A tryptophan, set in a loop just ahead of a cysteine, was the most distinctive residue of the site on this target, a bacterial glutaredoxin domain-containing protein. The binder was an antibody Fv.

Target sequence: MTTLSTVSPRGRMAAPSVRPVVVYGRRWCALTQMVRRYLDRSAIPYRYVDLDQHPEVHSQLAWMTGGRVVNPVVDVGGRLLVQPSIGELQWSLRRGGRR

Starting design: VH: QVQLQQSGPRLVRPSQTLSLTCAISGDSISSGLYFWNWIRQSPSRGLEWLGYTLYNGERFNDYAVSVKSRITVNPDTSRNQFTLQLNSVTPEDTALYYCARWNDLYKLDYWGQGTLVTVSS VL: QSALTQPASVSGSPGQSITISCTGTSSDIGGYNYVSWYQQHPDKAPKVLLYYVNSRASGVSSRFSGSKSGNTASLTISGLQAEDQADYHCSSPDSSGKAVFGGGTKLTVL

The predicted pose of the binder on its target:
């Protein structure tokens, strides 16, 4: 059984509390890598799950997102963002990080 | 200031391999922050994205479906450049070739000067 | 065979406003807000004007603006000037993360 789990952040130095971030997507897809590069550039730690290497996760995401997986999917503290724009991602990260 | 400088042959015979180089200054290909692209332009097809490379210690590539069986885009971190290799060319590959940098918003913010490649006997 | 459809040509007089359309599908223009526009003068490389639908690149005049509705993105140039005479290209990622371009529009300033 594959779970969509949170991952402890490792690169966000000044934040007193950090939200786990998990990126699900296909490795070769530029949309997936653009999300990862944004997080890397912002020093936001995350775990990456390559959907081509984890078909069980791919199927679980399809079920959770209404029948069709569209990569990337970003889990921010348990909230799934399907193909988020960078603005949507920024908004979600700010709300979680501003406690 | 980022600059992209292209080089490579301007005449290639049919069935041969087209090889172009894009040298980067003012930025580092090994930073892993940007996608490095090849794009070509012809009167009949306009601008056509060919593929990218991204290197951050791991290598990432994707290519346009139309050329996927014939194309390779390679990073060269030691020379801070990247290359296009297009195999088995035909006259339909005659075009003006550009290298360009993508940022994380699909913005092509820096372009090379262009290389007109003619595929002809 | 461009993935995105643009008119082949558009014309206008100095001082007028013109609009260039870029029509795709729900798998590209309709699915993403990463629409970008490029200006290309003869014998020059393209230059980014707009990205993320309506964000202007550094140094680009506020006369250039963008919008998107459904599967169609639009570039509007107000206060048309002679130096605006150029080719204009739109672009968007598609659902596989690959970039697609429009066929280009030649703008003539009369």
């Amino acid at each position: 059984m594959t779970t969509l789990s949170t991952v402890s952040p490792r690169g966000r130095m000044a934040a007193p509390s950090v939200r786990p971030v998990v990126v699900y997507g296909r490795r070769w897809c530029a949309l997936t890598q653009m999300v990862r590069r944004y997080l890397d550039r912002s020093a936001i730690p995350y775990r990456y799950v390559d959907l081509d290497q984890h078909p069980e996760v791919h199927s679980q995401l399809a079920w959770m997102t209404g029948g069709r997986v569209v990569n990337p999917v970003v889990d921010v503290g348990g909230r799934l963002l399907v193909q988020p724009s960078i603005g949507e991602l920024q908004w979600s990260l700010r709300r979680g990080g501003r406690r | 200031q980022v600059q992209l400088q292209q080089s490579g042959p301007r005449l290639v015979r049919p069935s041969q391999t087209l090889s172009l180089t894009c040298a980067i200054s003012g930025d580092s290909i090994s930073s892993g922050l940007y996608f490095w692209n090849w794009i070509r332009q012809s009167p009949s097809r306009g601008l056509e994205w060919l593929g990218y490379t991204l290197y951050n210690g791991e290598r990432f590539n994707d290519y346009a479906v139309s050329v996927k069986s014939r194309i390779t885009v390679n990073p060269d971190t030691s020379r801070n450049q990247f290359t296009l290799q297009l195999n088995s060319v035909t006259p339909e590959d005659t075009a003006l070739y550009y290298c360009a940098r993508w940022n994380d918003l699909y913005k092509l913010d820096y372009w090379g000067q262009g290389t007109l490649v003619t595929v002809s006997s | 065979q461009s993935a995105l459809t643009q008119p082949a040509s558009v014309s206008g007089s100095p001082g007028q406003s013109i609009t260039i359309s870029c029509t795709g599908t729900s798998s590209d223009i309709g699915g993403y807000n990463y629409v970008s526009w490029y200006q290309q003068h003869p014998d020059k490389a393209p230059k980014v004007l707009l990205y993320y639908v309506n964000s202007r690149a550094s140094g680009v005049s506020s006369r250039f603006s963008g919008s998107k509705s459904g599967n169609t993105a639009s570039l509007t140039i107000s206060g048309l000037q002679a130096e605006d005479q150029a080719d204009y290209h739109c672009s968007s990622p598609d659902s596989s993360g690959k970039a697609v371009f429009g066929g280009g529009t030649k703008l003539t300033v009369l």

All structures and binding changes were computed, and none was measured in a laboratory. Numbering runs sequentially along each chain. Each variant was built on and compared with the current lead, and a swap was kept only if it produced a new lead.

## Heavy-chain D104Q

D104Q removed the charge of heavy-chain Asp104, which formed a salt bridge from CDR-H3 to target Arg41. The variant showed greatly reduced predicted binding. It could not be placed reliably on the target, but a neutral amide was probably a poor substitute opposite arginine.

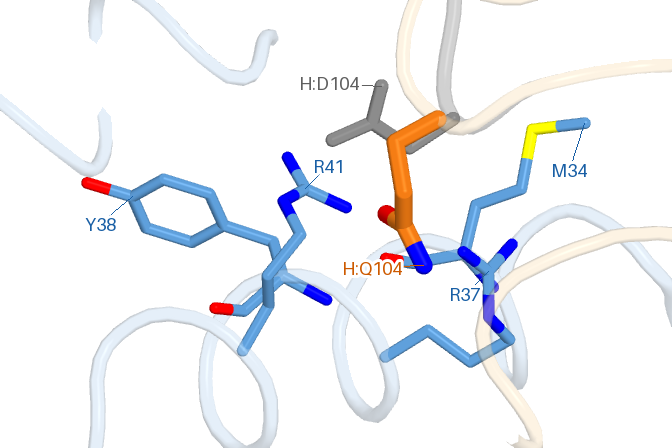
Heavy-chain D104Q near target Arg37 and Arg41, with the old side chain gray, the new one orange and target residues blue. In every panel, a dashed line is a polar contact in that particular model; a bond that most other predictions lack is treated as absent in the text.

## Heavy-chain Y52W

Heavy-chain Tyr52, in CDR-H2, lay against target Ala30 and hydrogen-bonded to the backbone of target Trp28. Incorporating Y52W was predicted to reduce affinity. No dependable binding geometry emerged; the larger indole may have fitted this space poorly.

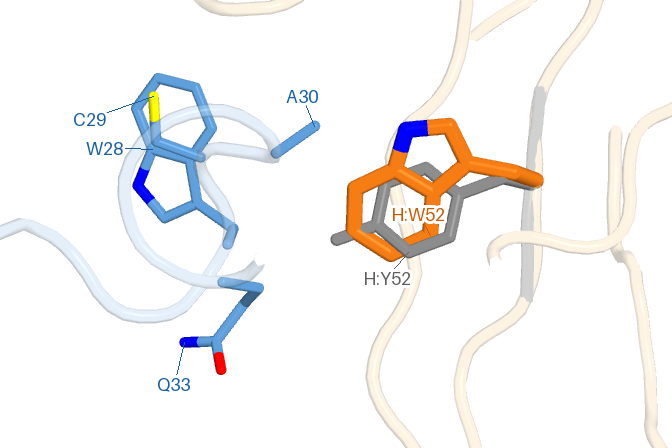
Heavy-chain Y52W beside target Trp28 and Ala30.

## Heavy-chain Y106S

In CDR-H3, heavy-chain Tyr106 touched target Leu31 and Met34 and hydrogen-bonded to the Leu31 backbone. Following Y106S, the binder was predicted to bind far more strongly, and this variant became the current lead.

Serine made no consistent target contact, but the antibody shifted. Light-chain Gly31 gained a backbone hydrogen bond to target Gln83, light-chain Tyr32 reached target Val69, and heavy-chain Phe60 traded target Arg27 for Trp28. Heavy-chain Tyr52 and Arg59 lost their hydrogen bonds to the target. Despite its contacts, the bulky tyrosine had probably obstructed a better overall fit.

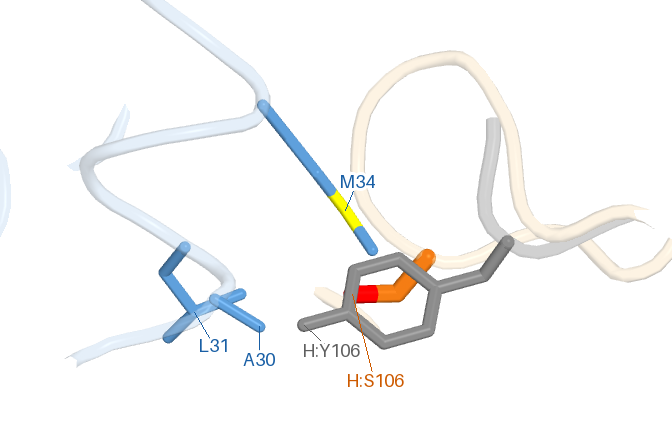
Heavy-chain Y106S beside target Leu31 and Met34.

## Heavy-chain S106V

S106V replaced that heavy-chain serine, which had no regular partner on the target. The swap sharply lowered computed affinity. The resulting complex was uncertain, though the position seemed to need something smaller or more polar than valine.

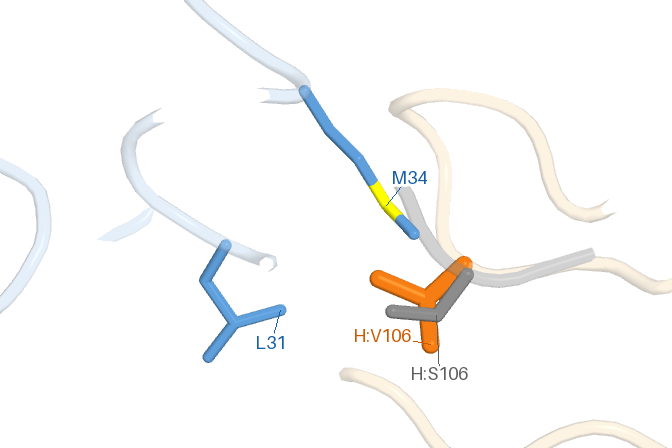
Heavy-chain S106V near target Leu31 and Met34.

## Heavy-chain L105I

Neighboring heavy-chain Leu105 rested against target Val35, Ser85 and Ile86. The L105I variant showed much weaker predicted binding. Isoleucine only grazed target Met34, and contacts elsewhere rearranged, with light-chain Asn33 losing a backbone hydrogen bond to target Gln83. Branching closer to the backbone may have kept the side chain from reaching target Ser85 and Ile86.

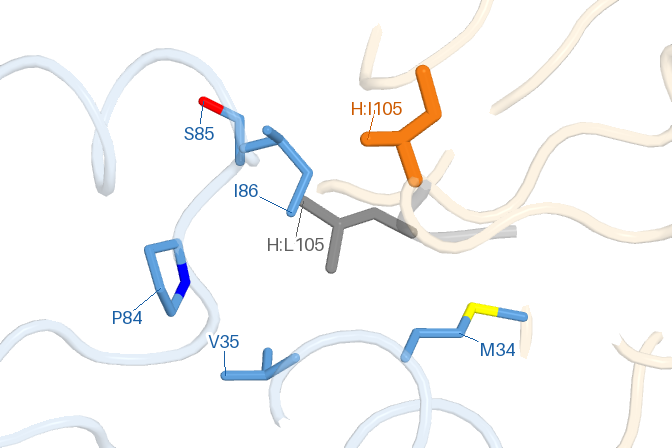
Heavy-chain L105I with target Met34, Ser85 and Ile86.

## Light-chain P93R

Light-chain Pro93, in CDR-L3, sat against target Leu31. Incorporating P93R was expected to reduce affinity severely. The variant had no trustworthy placement, but a long, charged side chain probably suited this hydrophobic contact poorly, and the loop may have needed proline's rigidity.

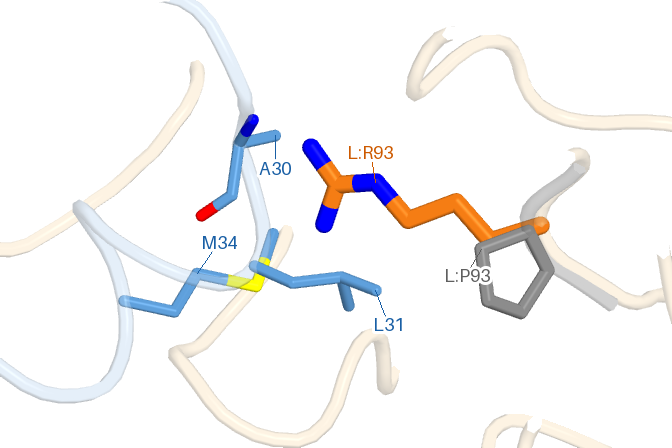
Light-chain P93R near target Ala30, Leu31 and Met34.

## Light-chain G97W

In the same loop, light-chain Gly97 just brushed target Cys29 and Ala30. Following G97W, the modelled binder bound far more weakly. Its contacts could not be assigned with confidence; there was probably no room for an indole where the loop approached the target.

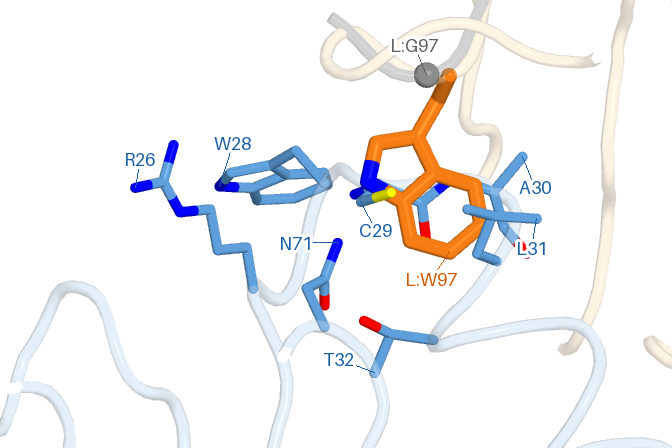
Light-chain G97W with target Trp28, Cys29 and Ala30.

## Light-chain Y32A

Y32A removed the ring of light-chain Tyr32, a CDR-L1 residue lying against target Leu31 and Val69. The effect was to lower predicted affinity. Alanine scarcely reached target Gln83, and the antibody shifted, gaining some heavy-chain contacts while losing others, along with the hydrogen bond from light-chain Gly31 to Gln83. The ring had likely helped seat this loop.

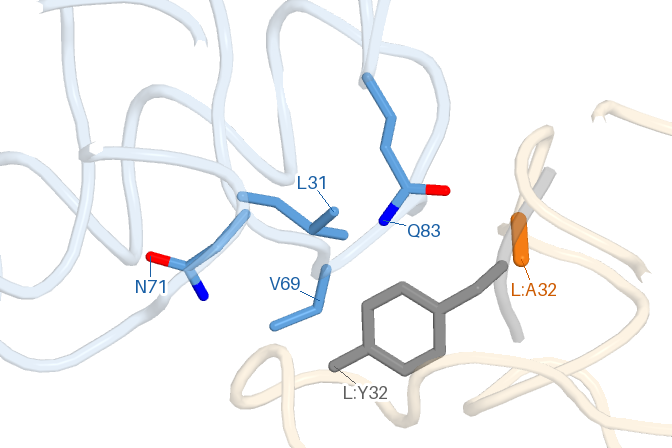
Light-chain Y32A with target Leu31, Val69 and Gln83.

## Light-chain Y34N

Light-chain Tyr34, also in CDR-L1, contacted target Leu31, Pro72 and Gln83 and hydrogen-bonded to the backbone of target Pro84. The Y34N variant showed greatly reduced binding in the prediction. No reliable arrangement was found, but asparagine was presumably too short to supply both the packing and the bond.

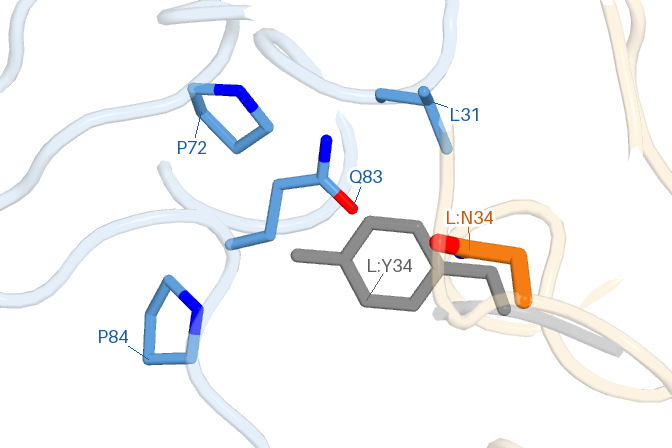
Light-chain Y34N with target Leu31, Pro72, Gln83 and Pro84.

## Heavy-chain L33T

Heavy-chain Leu33, in CDR-H1, leaned on target Arg41. Incorporating L33T left predicted affinity about the same, and the swap was not kept. Threonine still met Arg41, and light-chain Tyr32 added a contact with target Gln83. The flexible arginine apparently accommodated either neighbor.

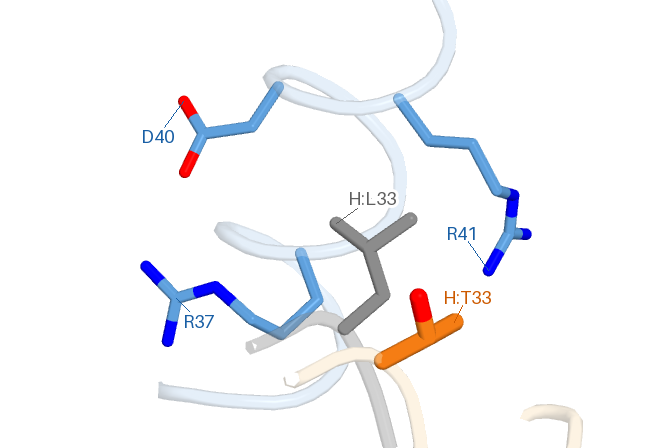
Heavy-chain L33T beside target Arg37, Asp40 and Arg41.

## Heavy-chain W102M

Heavy-chain Trp102, in CDR-H3, covered Ala30 and Met34 on a target helix. Following W102M, the binder was predicted to bind much more weakly. Methionine held no lasting contact, and the antibody moved, suggesting that a flexible chain could not replace the broad, rigid ring against this helix.

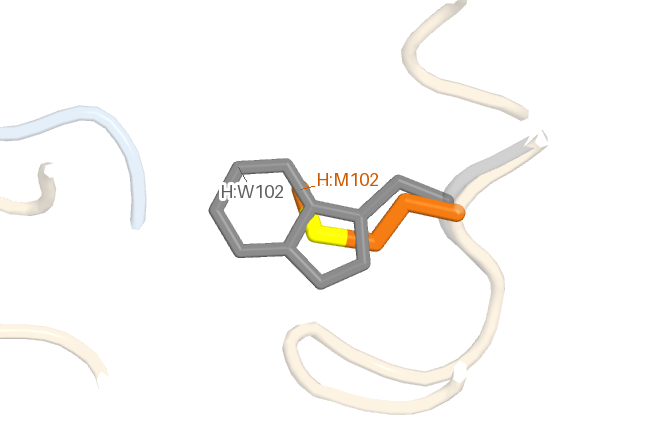
Heavy-chain W102M, with no target residue close enough to draw.

## Light-chain Y32W

Y32W enlarged the ring of light-chain Tyr32, which touched target Leu31 and Val69. This swap raised computed affinity and gave a new lead. Tryptophan retained both contacts and added target Gln83, while light-chain Asn33 gained packing against Gln83 and a hydrogen bond to its backbone. The wider ring probably settled CDR-L1 more snugly against that target loop.

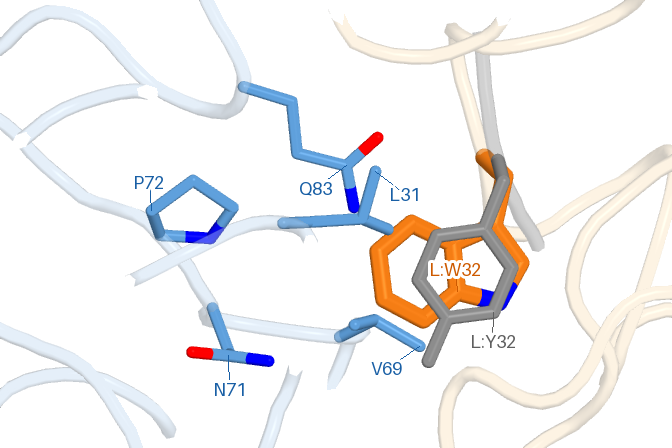
Light-chain Y32W with target Leu31, Val69 and Gln83.

## Heavy-chain L105D

In the current lead, heavy-chain Leu105 touched target Leu31, Met34, Val35, Ser85 and Ile86. The L105D variant showed improved predicted binding and took over as lead.

Aspartate kept only Ser85 and Ile86 as partners but added a hydrogen bond to the Ile86 backbone; light-chain Tyr34 lost contact with target Pro72. Ile86 lay at the start of a helix, where free backbone NH groups commonly welcome a carboxylate, and this may have outweighed the lost packing.

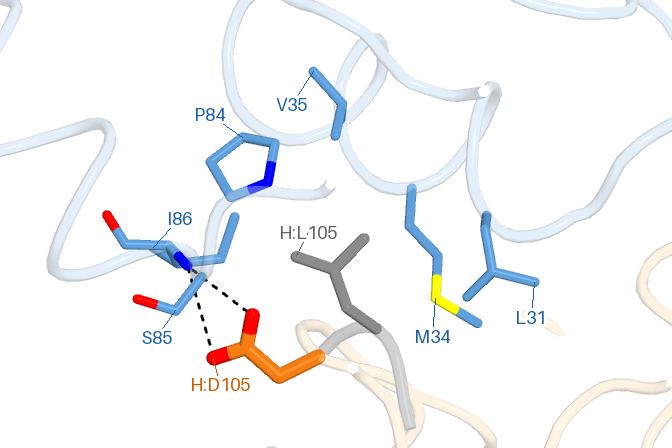
Heavy-chain L105D with target Met34, Ser85 and Ile86.

## Heavy-chain D105Y

Heavy-chain Asp105 now met target Ser85 and Ile86 and bonded to the latter's backbone. Incorporating D105Y was predicted to reduce affinity. Tyrosine still touched Ile86, and light-chain Tyr34 regained target Pro72, but the Ser85 contact and the hydrogen bond disappeared. The polar bond appeared to be worth more than added bulk.

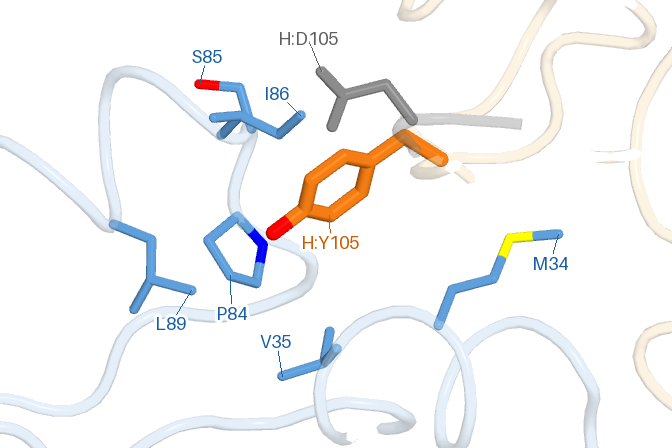
Heavy-chain D105Y near target Ser85, Ile86 and Leu89.

## Light-chain W32Q

Light-chain Trp32 lay against target Leu31 and Gln83 in the current lead. Following W32Q, the binder was expected to bind far more weakly. Glutamine hydrogen-bonded to target Trp28 instead, with the antibody in a different orientation. As with alanine, losing the aromatic face probably unseated the loop.

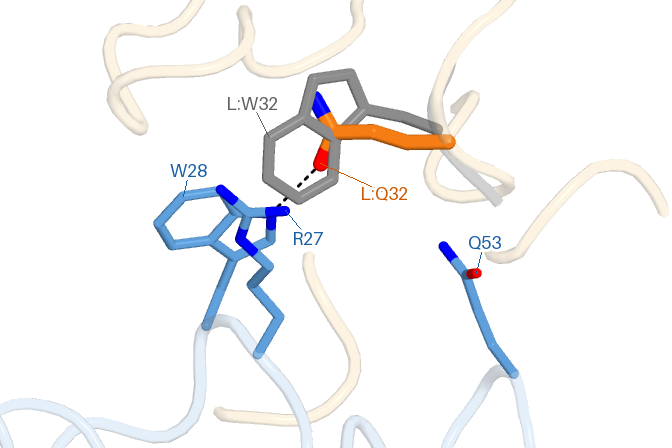
Light-chain W32Q with target Arg27, Trp28 and Gln53.

## Light-chain S96G

S96G removed the side chain of light-chain Ser96, a CDR-L3 residue in glancing contact with target Cys29. The swap lowered modelled affinity steeply. No credible complex emerged, and so slight a contact did not explain the loss; glycine may have made the loop too flexible.

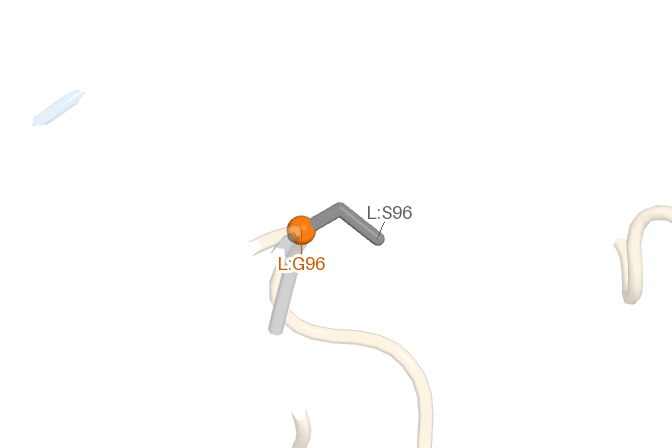
Light-chain S96G, with no target residue near enough to show.

## The resulting design

The best design combined heavy-chain Y106S and L105D with light-chain Y32W, and was predicted to bind far better than the start, through a confidently modelled interface.

Final design: VH: QVQLQQSGPRLVRPSQTLSLTCAISGDSISSGLYFWNWIRQSPSRGLEWLGYTLYNGERFNDYAVSVKSRITVNPDTSRNQFTLQLNSVTPEDTALYYCARWNDDSKLDYWGQGTLVTVSS VL: QSALTQPASVSGSPGQSITISCTGTSSDIGGWNYVSWYQQHPDKAPKVLLYYVNSRASGVSSRFSGSKSGNTASLTISGLQAEDQADYHCSSPDSSGKAVFGGGTKLTVL

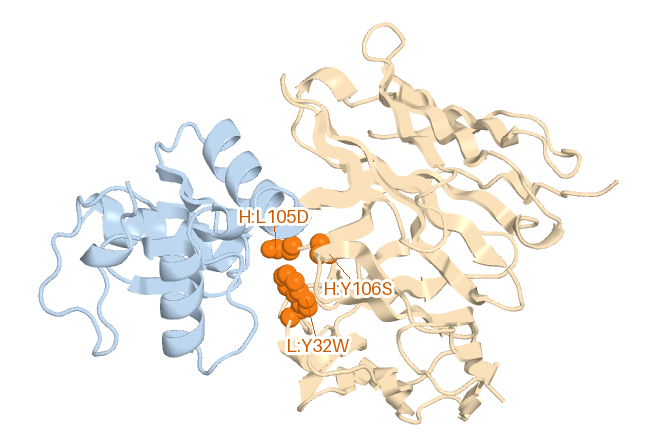
The whole final complex, with the target pale blue, the binder pale orange and side chains that differ from the start as orange spheres.

## What the target wanted

The predictions favored aromatic side chains around the target helix bearing Ala30, Leu31 and Met34. Heavy-chain Trp102 covered Ala30 and Met34, with heavy-chain Phe35 and Tyr52 alongside. Light-chain Trp32 and Tyr34 bridged from target Leu31 to the loop at target Gln83, where CDR-L1 also made hydrogen bonds.

They also favored two heavy-chain carboxylates: Asp104 opposite target Arg41, and Asp105 at the backbone of target Ile86. Heavy-chain position 106 did best with a small serine, while heavy-chain position 33 accepted leucine or threonine.

The changes to avoid, by these predictions, were stripping the rings from heavy-chain 102 or light-chain 32 and 34, neutralizing either aspartate, adding bulk at heavy-chain 52 or 106, and disturbing light-chain Pro93, Ser96 or Gly97. The number of contacts a side chain made was a poorer guide than how well it let the whole antibody sit.